The binder covered a patch of an Rrf2 family transcriptional regulator from Actinomycetota, made up of the target's N-terminal segment, the start of a later helix and the extreme C-terminus. Aromatic and small nonpolar side chains lay there alongside positively charged ones.

Target sequence: MRISAKAEYAVRAAAELATGGETPMPAEALARAAGVPHRFLEGILTDLRREGLVLSRRGAGGGHLLARPAERVTIADVIRAVEGPLVFVRDERPGEIAYQGAAAILPQVWVALRANVRAVLEQVTLADLAAGHVPGVVADLTSDEDAWRNP

The starting design was a helical minibinder of 82 residues: PTVSELISELHGVASGESRRIVRQARASFDVAVRDRSDRAGYATLNFLAELQDRNPRDPEVQRIARQLHAALEDYFSNGTNV

Backbone model:
């Protein structure tokens, strides 16, 4: 299980757009601020526009900005916009895989996994990122030193 | 160091299944360069992340992988360090 490079870049770019409020950010400035290669940023912005998360303006003073208030856009929304559904097992949705034998309960395990991923990623907004605010659900999950330990 | 040089160094320190992952990263990077493919570019970065996940306590793999990640991001921004 890993967050893809594209998803990470998309969240970083969207978070930087959230810092600008209603001021459009040119693509090159956005790439520098987010630390995202400019080549990848154009595809990311296309996906975000298609999903109604970003607007683009032409001309002098133009660029990109969020299409919705930053407090109403979550990390989950951004990831879904560029990757689609948050959790797949191989190429299947968690509840749609059928198993035989001892593995019969795995679809329910995968659904539970998806529920926990959503419970975190749908609670963190782009406004939280722009403000450096750690939401309570994240703070609670990371309050134990064991949560920071690498296995 | 170039992307190609760092991939070769990484192959030299990797072992077992990790060596196969380095070869996959090489192959996907070659496609990303040849075809200017964003999909292959992302695949290269994802293979590198997989290598790091499989070798969390190998300081040589981690060191070279960080250098390679930076070189890849520079290449994808500027296109000059192959």
């Amino acid at each position: 299980m890993r967050i893809s490079a594209k998803a990470e870049y998309a969240v970083r770019a969207a978070a930087e757009l959230a810092t600008g409020g209603e001021t459009p950010m040119p693509a090159e400035a956005l790439a520098r601020a987010a630390g995202v290669p400019h080549r990848f940023l154009e595809g990311i912005l296309t996906d975000l526009r298609r999903e109604g998360l970003v607007l683009s303006r032409r001309g002098a003073g133009g660029g990109h900005l969020l299409a919705r208030p930053a407090e109403r856009v979550t990390i989950a929304d951004v990831i879904r916009a560029v990757e689609g559904p948050l959790v797949f097992v191989r190429d299947e949705r968690p509840g749609e895989i059928a198993y035989q034998g001892a593995a019969a309960i795995l679809p329910q395990v995968w659904v539970a996994l998806r529920a926990n991923v959503r419970a975190v990623l749908e609670q963190v907004t782009l406004a939280d990122l722009a403000a450096g605010h750690v939401p309570g659900v994240v703070a609670d999950l990371t309050s134990d030193e064991d949560a920071w330990r690498n296995p | 160091p170039t992307v190609s040089e760092l991939i070769s160094e990484l192959h030299g320190v990797a072992s077992g299944e990790s060596r196969r992952i380095v070869r996959q990263a090489r192959a996907s990077f070659d496609v990303a360069v040849r075809d200017r493919s964003d999909r292959a570019g992302y695949a290269t970065l994802n293979f590198l992340a997989e290598l790091q996940d499989r070798n969390p306590r190998d300081p040589e793999v981690q060191r070279i992988a960080r250098q390679l990640h930076a070189a890849l991001e520079d290449y994808f921004s500027n296109g000059t360090n192959v």

All structures and outcomes described here were computed, and none rests on a measured affinity.

In the starting model, Tyr42 and Leu45 of the binder's third helix lay against target Ala5, Tyr9 and Phe40, while Phe76 of its fourth helix met target Pro37 and Phe40. Among the polar contacts, binder Asp53 formed a salt bridge with target Arg2. A script chose each round's substitutions and applied them to the current lead, the best design up to that point.

## Round 1: L45P/E73D

Binder Leu45 rested on target Ala5, Tyr9 and Phe40, and binder Glu73 hydrogen-bonded to Tyr9 and touched Pro37. With L45P/E73D, predicted affinity fell, and the starting design remained the lead. No reliable binding arrangement emerged. Proline probably disturbed the third helix, although the shorter aspartate may also have failed to reach Tyr9.

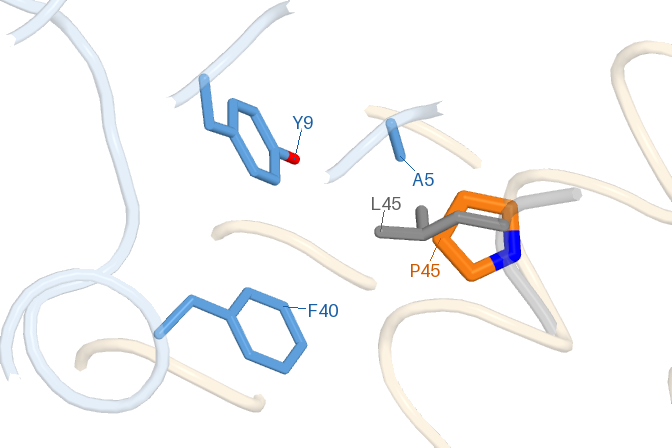
L45P is overlaid on the earlier pose near target Ala5, Tyr9 and Phe40, with the old side chain gray, the new one orange and target residues blue. Each close-up shows one of several predicted models, with close polar atoms joined by dashes; the text counts only contacts that most of the models share.

## Round 2: R36A/G41K

R36A/G41K replaced a loop arginine close to the like-charged target Arg39 and a third-helix glycine that grazed target Phe40. The variant ranked lower, could not be placed with confidence and was dropped. Removing a repulsion should help in principle, so the lysine may have been at fault, adding bulk and positive charge beside Phe40.

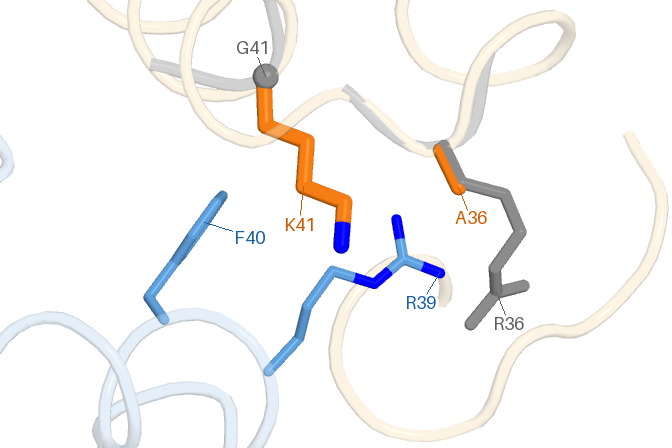
R36A/G41K is superimposed on the earlier pose, with target Arg39 and Phe40.

## Round 3: F47L/P56A

Neither Phe47, in the binder's third helix, nor Pro56, in the following loop, made a steady contact with the target. F47L/P56A came out ahead in the prediction and became the current lead. The new residues made no steady contact either, so their contacts do not explain the gain.

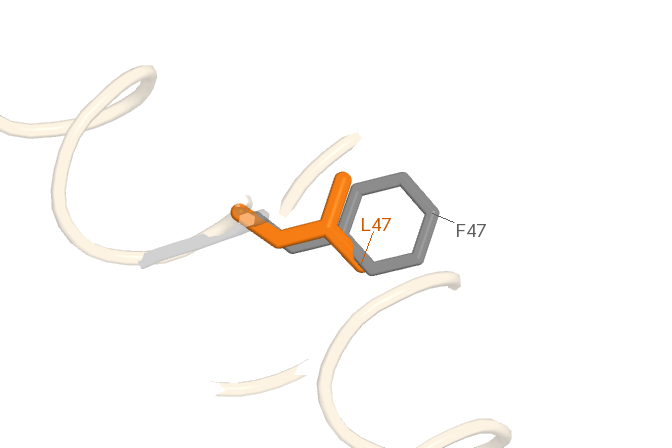
F47L is shown with no target residue near enough to draw.

## Round 4: A32K/R36K/Y42F

In the current lead, target Arg39 was hydrogen-bonded to the backbone of binder Ala32, in the second helix, and lightly touched by Arg36. Binder Tyr42 lay against target Ala5, Lys6, Tyr9 and Phe40. A32K/R36K/Y42F lowered predicted affinity sharply and was discarded. The complex became uncertain, perhaps because the tyrosine hydroxyl was lost or because Lys32 brought a positive charge near Arg39.

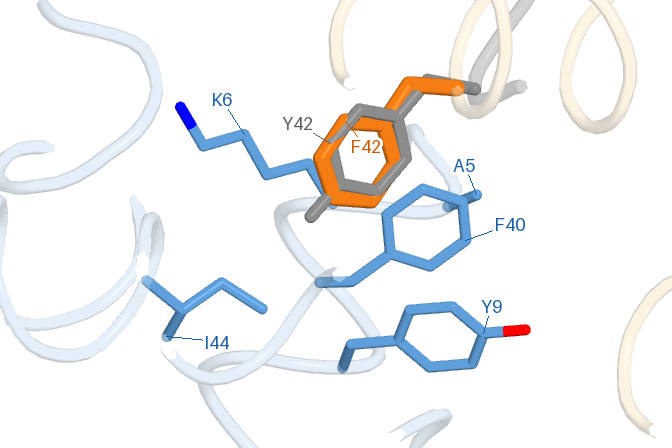
Y42F is shown among target Ala5, Lys6, Tyr9, Phe40 and Ile44.

## Round 5: D38L/N46D/Y75N

On the binder's third helix, Asp38 formed a salt bridge with target Arg39 and touched Phe40, while Asn46 met target Ser4 and hydrogen-bonded to the Ala5 backbone. Tyr75, on the fourth, only brushed Arg39. The predicted effect of D38L/N46D/Y75N was strongly negative, and the lead stood. No dependable pose was found. Leucine cannot form the salt bridge, a plausible cause that this round did not isolate.

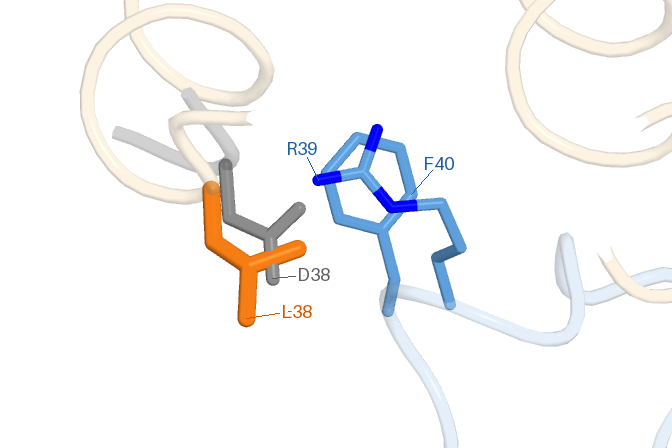
D38L appears beside target Arg39 and Phe40.

## Round 6: L45M/Y75Q/F76H

L45M/Y75Q/F76H altered the leucine over target Ala5, Tyr9 and Phe40, the marginal binder Tyr75, and the phenylalanine against target Pro37, Arg39 and Phe40. It ranked far lower and was set aside. Its placement was uncertain, but a more flexible methionine and a more polar histidine could both have loosened the packing around Phe40.

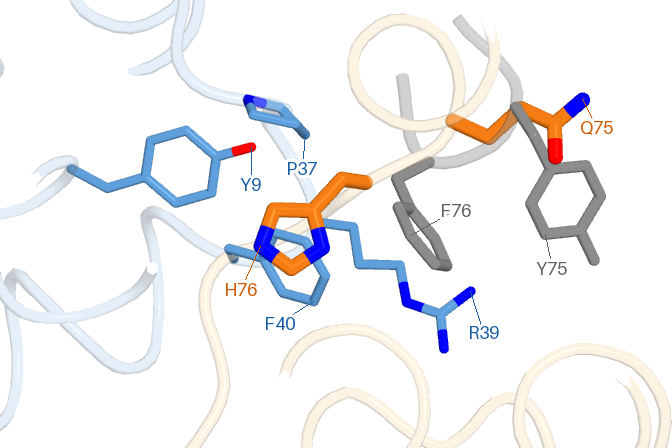
F76H and Y75Q are laid onto the earlier pose, with target Tyr9, Pro37, Arg39 and Phe40.

## Round 7: D38N/Q62M

D38N/Q62M removed the charge paired with target Arg39 and changed a fourth-helix residue outside the interface. The pair was predicted to be harmless but brought no gain, so the lead was kept. Binder Asn38 hydrogen-bonded to both the side chain and backbone of Arg39 and still touched target Phe40. Hydrogen bonds apparently could stand in for the salt bridge.

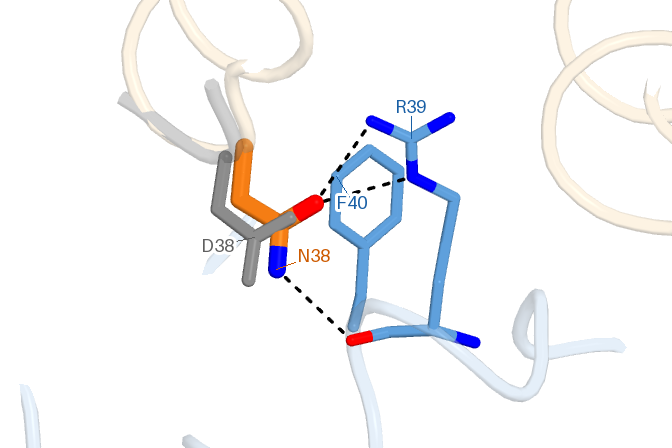
D38N is drawn with target Arg39 and Phe40.

## Round 8: S37Q/Y42F/Y75D

Binder Ser37, in a loop, hydrogen-bonded through its backbone to target Arg39, which Tyr75 grazed, while Tyr42 covered target Ala5, Lys6, Tyr9 and Phe40. S37Q/Y42F/Y75D came out far behind in the prediction and was not retained. It yielded no convincing complex. A second loss involving Y42F added to the suspicion that the hydroxyl mattered.

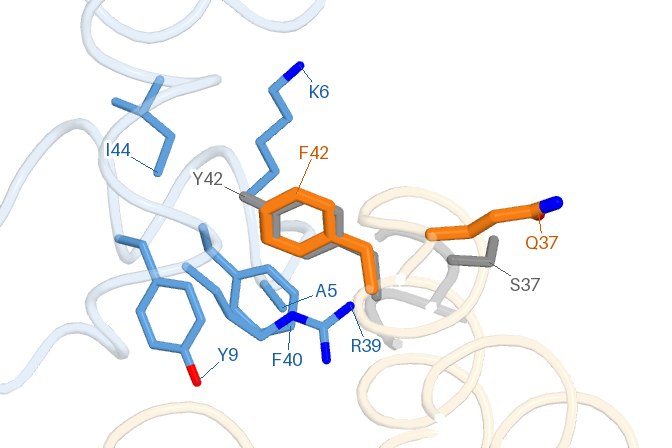
Y42F and S37Q are shown with target Ala5, Lys6, Tyr9, Arg39, Phe40 and Ile44.

## Round 9: Y42F/E50Y/R57E

Y42F/E50Y/R57E combined the same tyrosine substitution with changes to binder Glu50, which lay against target Arg2, and Arg57, which hydrogen-bonded to the backbone of target Pro151. Predicted affinity fell steeply, leaving the lead unchanged. The pose was again unresolved. Y42F was the common thread, although no hydrogen bond from the hydroxyl was seen, and the two charge changes could also have contributed.

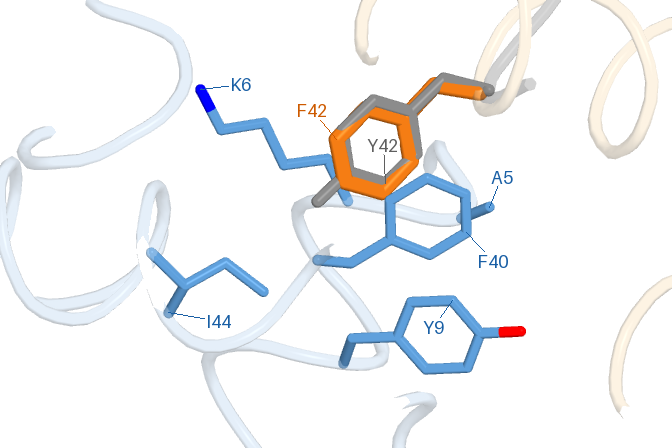
Y42F is viewed against target Ala5, Lys6, Tyr9, Phe40 and Ile44.

## Round 10: E17R/N46D/A49G

Binder Glu17, in the second helix, had no steady target contact, Asn46 met target Ser4 and the Ala5 backbone, and Ala49 just reached target Arg2. E17R/N46D/A49G was predicted to be helpful, and all three substitutions were carried forward. Asp46 kept the asparagine's contacts, while the Gly49 backbone gained a hydrogen bond to Arg2. Losing the methyl group may have let the arginine approach, and aspartate may suit this basic surface. N46D now seemed an unlikely cause of the loss in round 5.

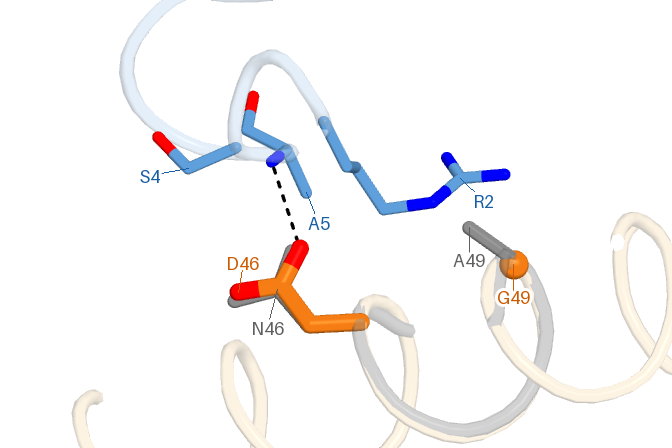
N46D and A49G appear with target Arg2, Ser4 and Ala5.

## Round 11: S4R/I64V/Q67R

S4R/I64V/Q67R changed one position in the binder's first helix and two in its fourth, none in steady contact with the target. Predicted affinity rose, making this variant the current lead. The replacements also stayed off the interface, leaving the improvement unexplained by contacts.

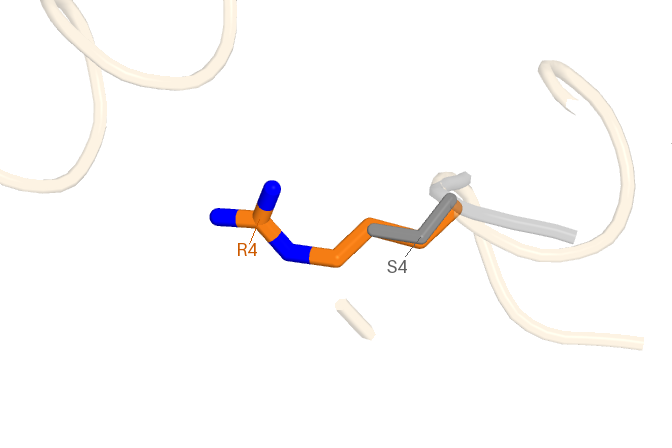
The binder's S4R is shown, with no target residue within drawing range.

## Round 12: Y75Q/F76D

Binder Tyr75 skimmed target Arg39, and Phe76 sat against Pro37, Arg39 and Phe40. Y75Q/F76D ranked far below the lead and was rejected. No trustworthy pose remained. A small carboxylate probably could not replace a ring on this largely nonpolar spot, even with an arginine nearby.

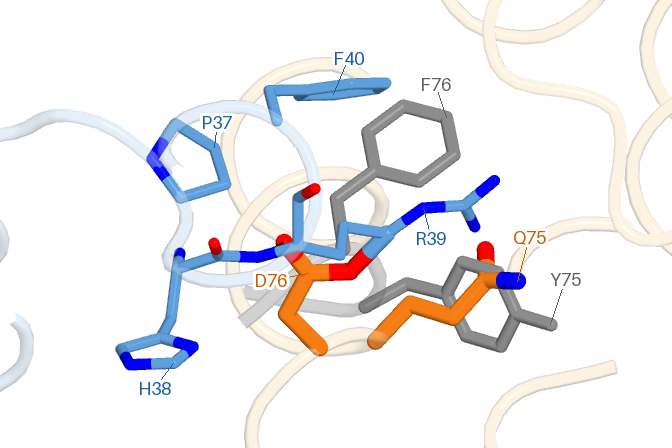
F76D and Y75Q are shown near target Pro37, His38, Arg39 and Phe40.

## Round 13: E50M/D53E/F76K

E50M/D53E/F76K replaced the same ring and two binder residues facing target Arg2: Glu50, now only in light contact, and the salt-bridging Asp53. The combination was predicted to be very harmful and was not kept. The binder's position became uncertain. Lysine may have been repelled by target Arg39, and the longer glutamate may have fitted the salt bridge less well.

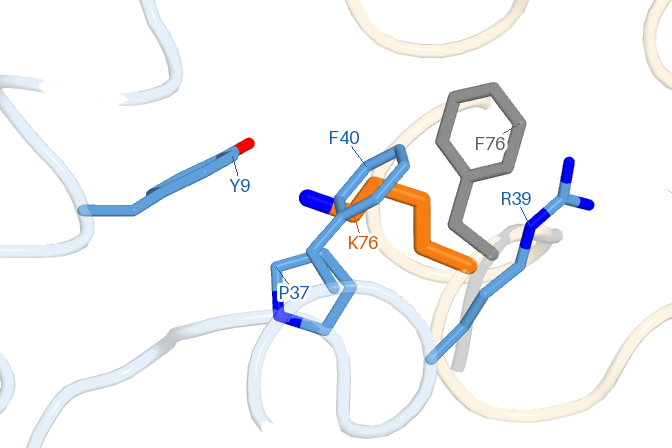
F76K is overlaid on the earlier pose beside target Tyr9, Pro37, Arg39 and Phe40.

## Round 14: R36Q/D38S/D46Y

Binder Arg36 brushed target Arg39, Asp38 paired with it, and Asp46 lay at target Ser4 and Ala5. R36Q/D38S/D46Y had a large negative predicted effect, so the lead stayed. No firm pose emerged. Serine may have been too short to hold Arg39, or tyrosine too large to sit against the target backbone.

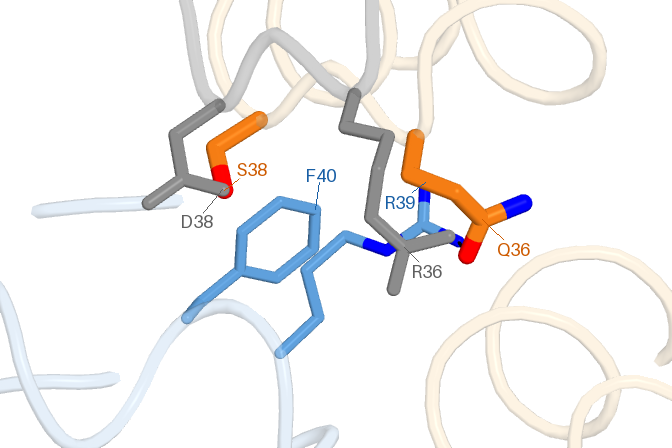
D38S and R36Q are drawn beside target Arg39 and Phe40.

## Round 15: D46N/E50Y/F76Q

D46N/E50Y/F76Q restored the asparagine facing target Ser4 and Ala5, changed the glutamate near Arg2 and removed the ring from Pro37, Arg39 and Phe40. The variant finished far behind in the prediction and was dropped, with no reliable pose. Since earlier leads had tolerated Asn46, F76Q and E50Y were the likelier causes.

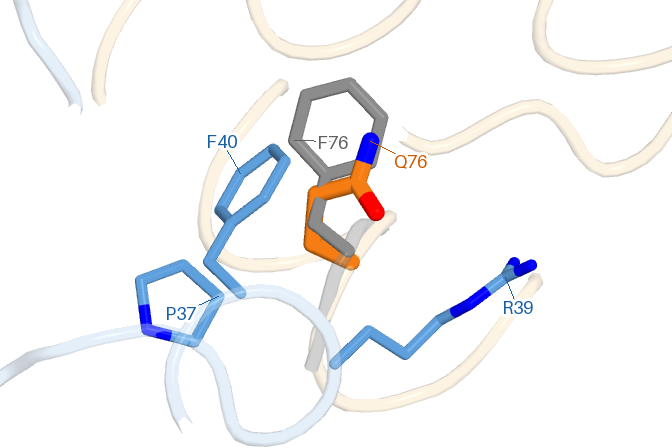
F76Q appears with target Pro37, Arg39 and Phe40.

## Round 16: Y75R/F76Y

Y75R/F76Y replaced the tyrosine that grazed target Arg39 and added a hydroxyl to the ring on Pro37, Arg39 and Phe40. Predicted affinity dropped greatly, and the lead was retained. Binder Tyr76 nevertheless touched the same residues, Arg75 made no steady contact, and the Arg36 backbone gained a hydrogen bond to target Arg39. These contacts do not account for the loss, though a partly buried hydroxyl or the added positive charge might.

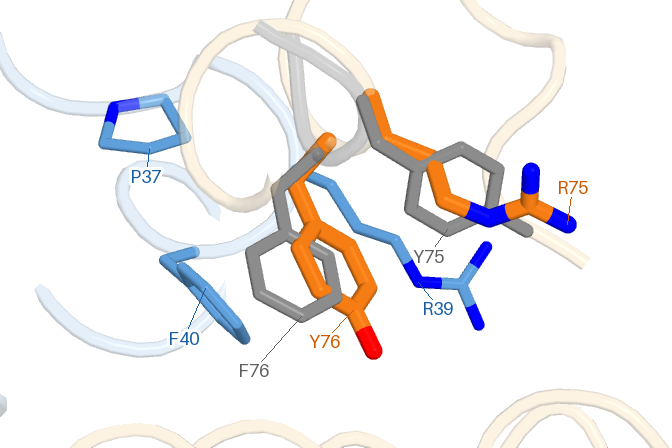
F76Y and Y75R are shown next to target Pro37, Arg39 and Phe40.

## Round 17: A27R/R36K/L47F

Binder Ala27 and Leu47 lay outside the interface, and Arg36 scarcely reached target Arg39. A27R/R36K/L47F ranked about level with the lead and was not adopted. Contacts at these positions were unchanged. Restoring Phe47 at no evident cost hinted that P56A mattered more in round 3, although neither was tested alone.

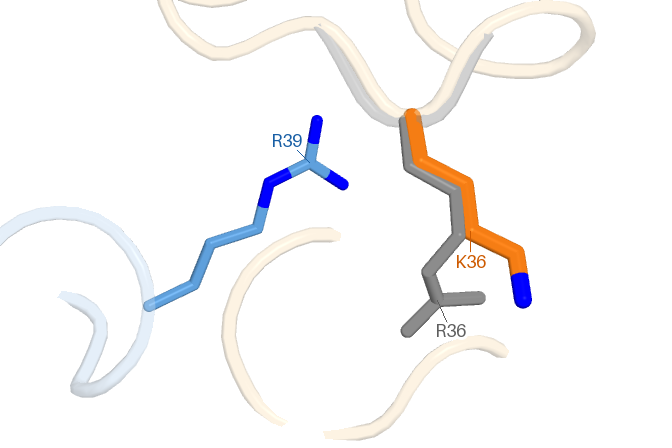
R36K is drawn with target Arg39.

## Round 18: L45F/D46R

L45F/D46R enlarged the binder's leucine on target Ala5, Tyr9 and Phe40 and its aspartate at Ser4 and Ala5. The variant ranked far lower and was discarded. Phe45 kept Ala5 and Phe40 but lost Tyr9, and Arg46 had no steady contact. Binder Arg57 also lost its hydrogen bond to target Pro151, and Glu73 its contact with Pro37, suggesting that the larger side chains had shifted the binder.

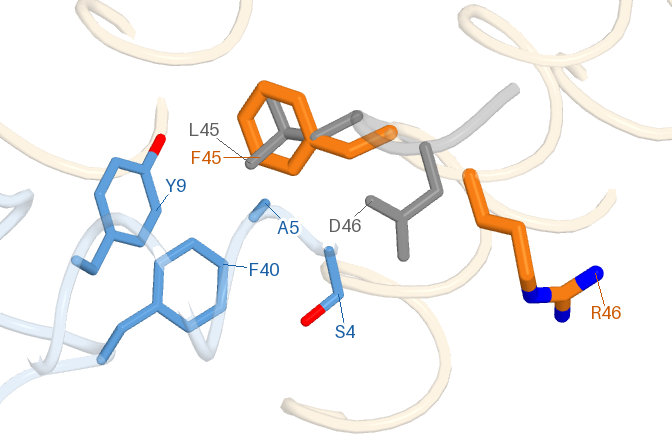
L45F/D46R is shown with target Ser4, Ala5, Tyr9 and Phe40.

## The final design and what the predictions favored

The round 11 design was the best overall, ranking far above the start in the prediction. It carried S4R/E17R/N46D/F47L/A49G/P56A/I64V/Q67R.

Final sequence: PTVRELISELHGVASGRSRRIVRQARASFDVAVRDRSDRAGYATLDLLGELQDRNARDPEVQRVARRLHAALEDYFSNGTNV

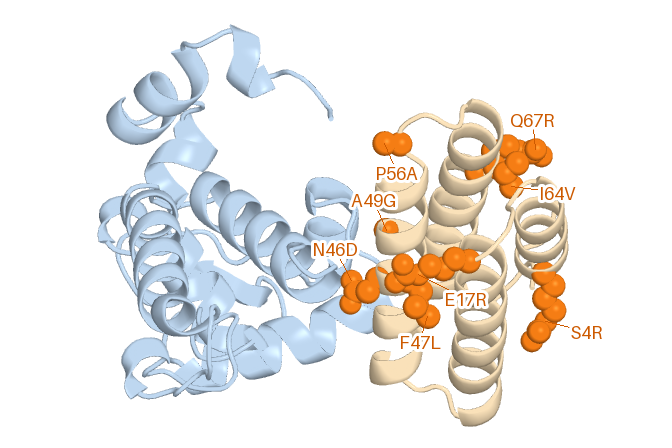
The final complex is shown with the target pale blue, the binder pale orange and side chains that differ from the start as orange spheres.

The predictions favored keeping binder Tyr42, Leu45 and Phe76 over the patch formed by target Ala5, Tyr9, Pro37 and Phe40. Every variant that changed one of them ranked lower, even with the conservative Y42F or F76Y, although other substitutions always came along.

Around this core, they favored acidic or polar partners: aspartate or asparagine at binder position 38 for target Arg39, the same short side chains at 46 for Ser4 and Ala5, and Asp53 with the Gly49 backbone for Arg2. The backbones of binder Ala32 and Ser37 also held Arg39, while Glu73 hydrogen-bonded to target Tyr9 and Arg57 to the Pro151 backbone. The predictions argued against proline in the third helix, bulky residues at 41 or 46, and new positive charges close to target Arg39 and Phe40. Positions away from the interface were more forgiving and supplied predicted gains that their contacts did not explain.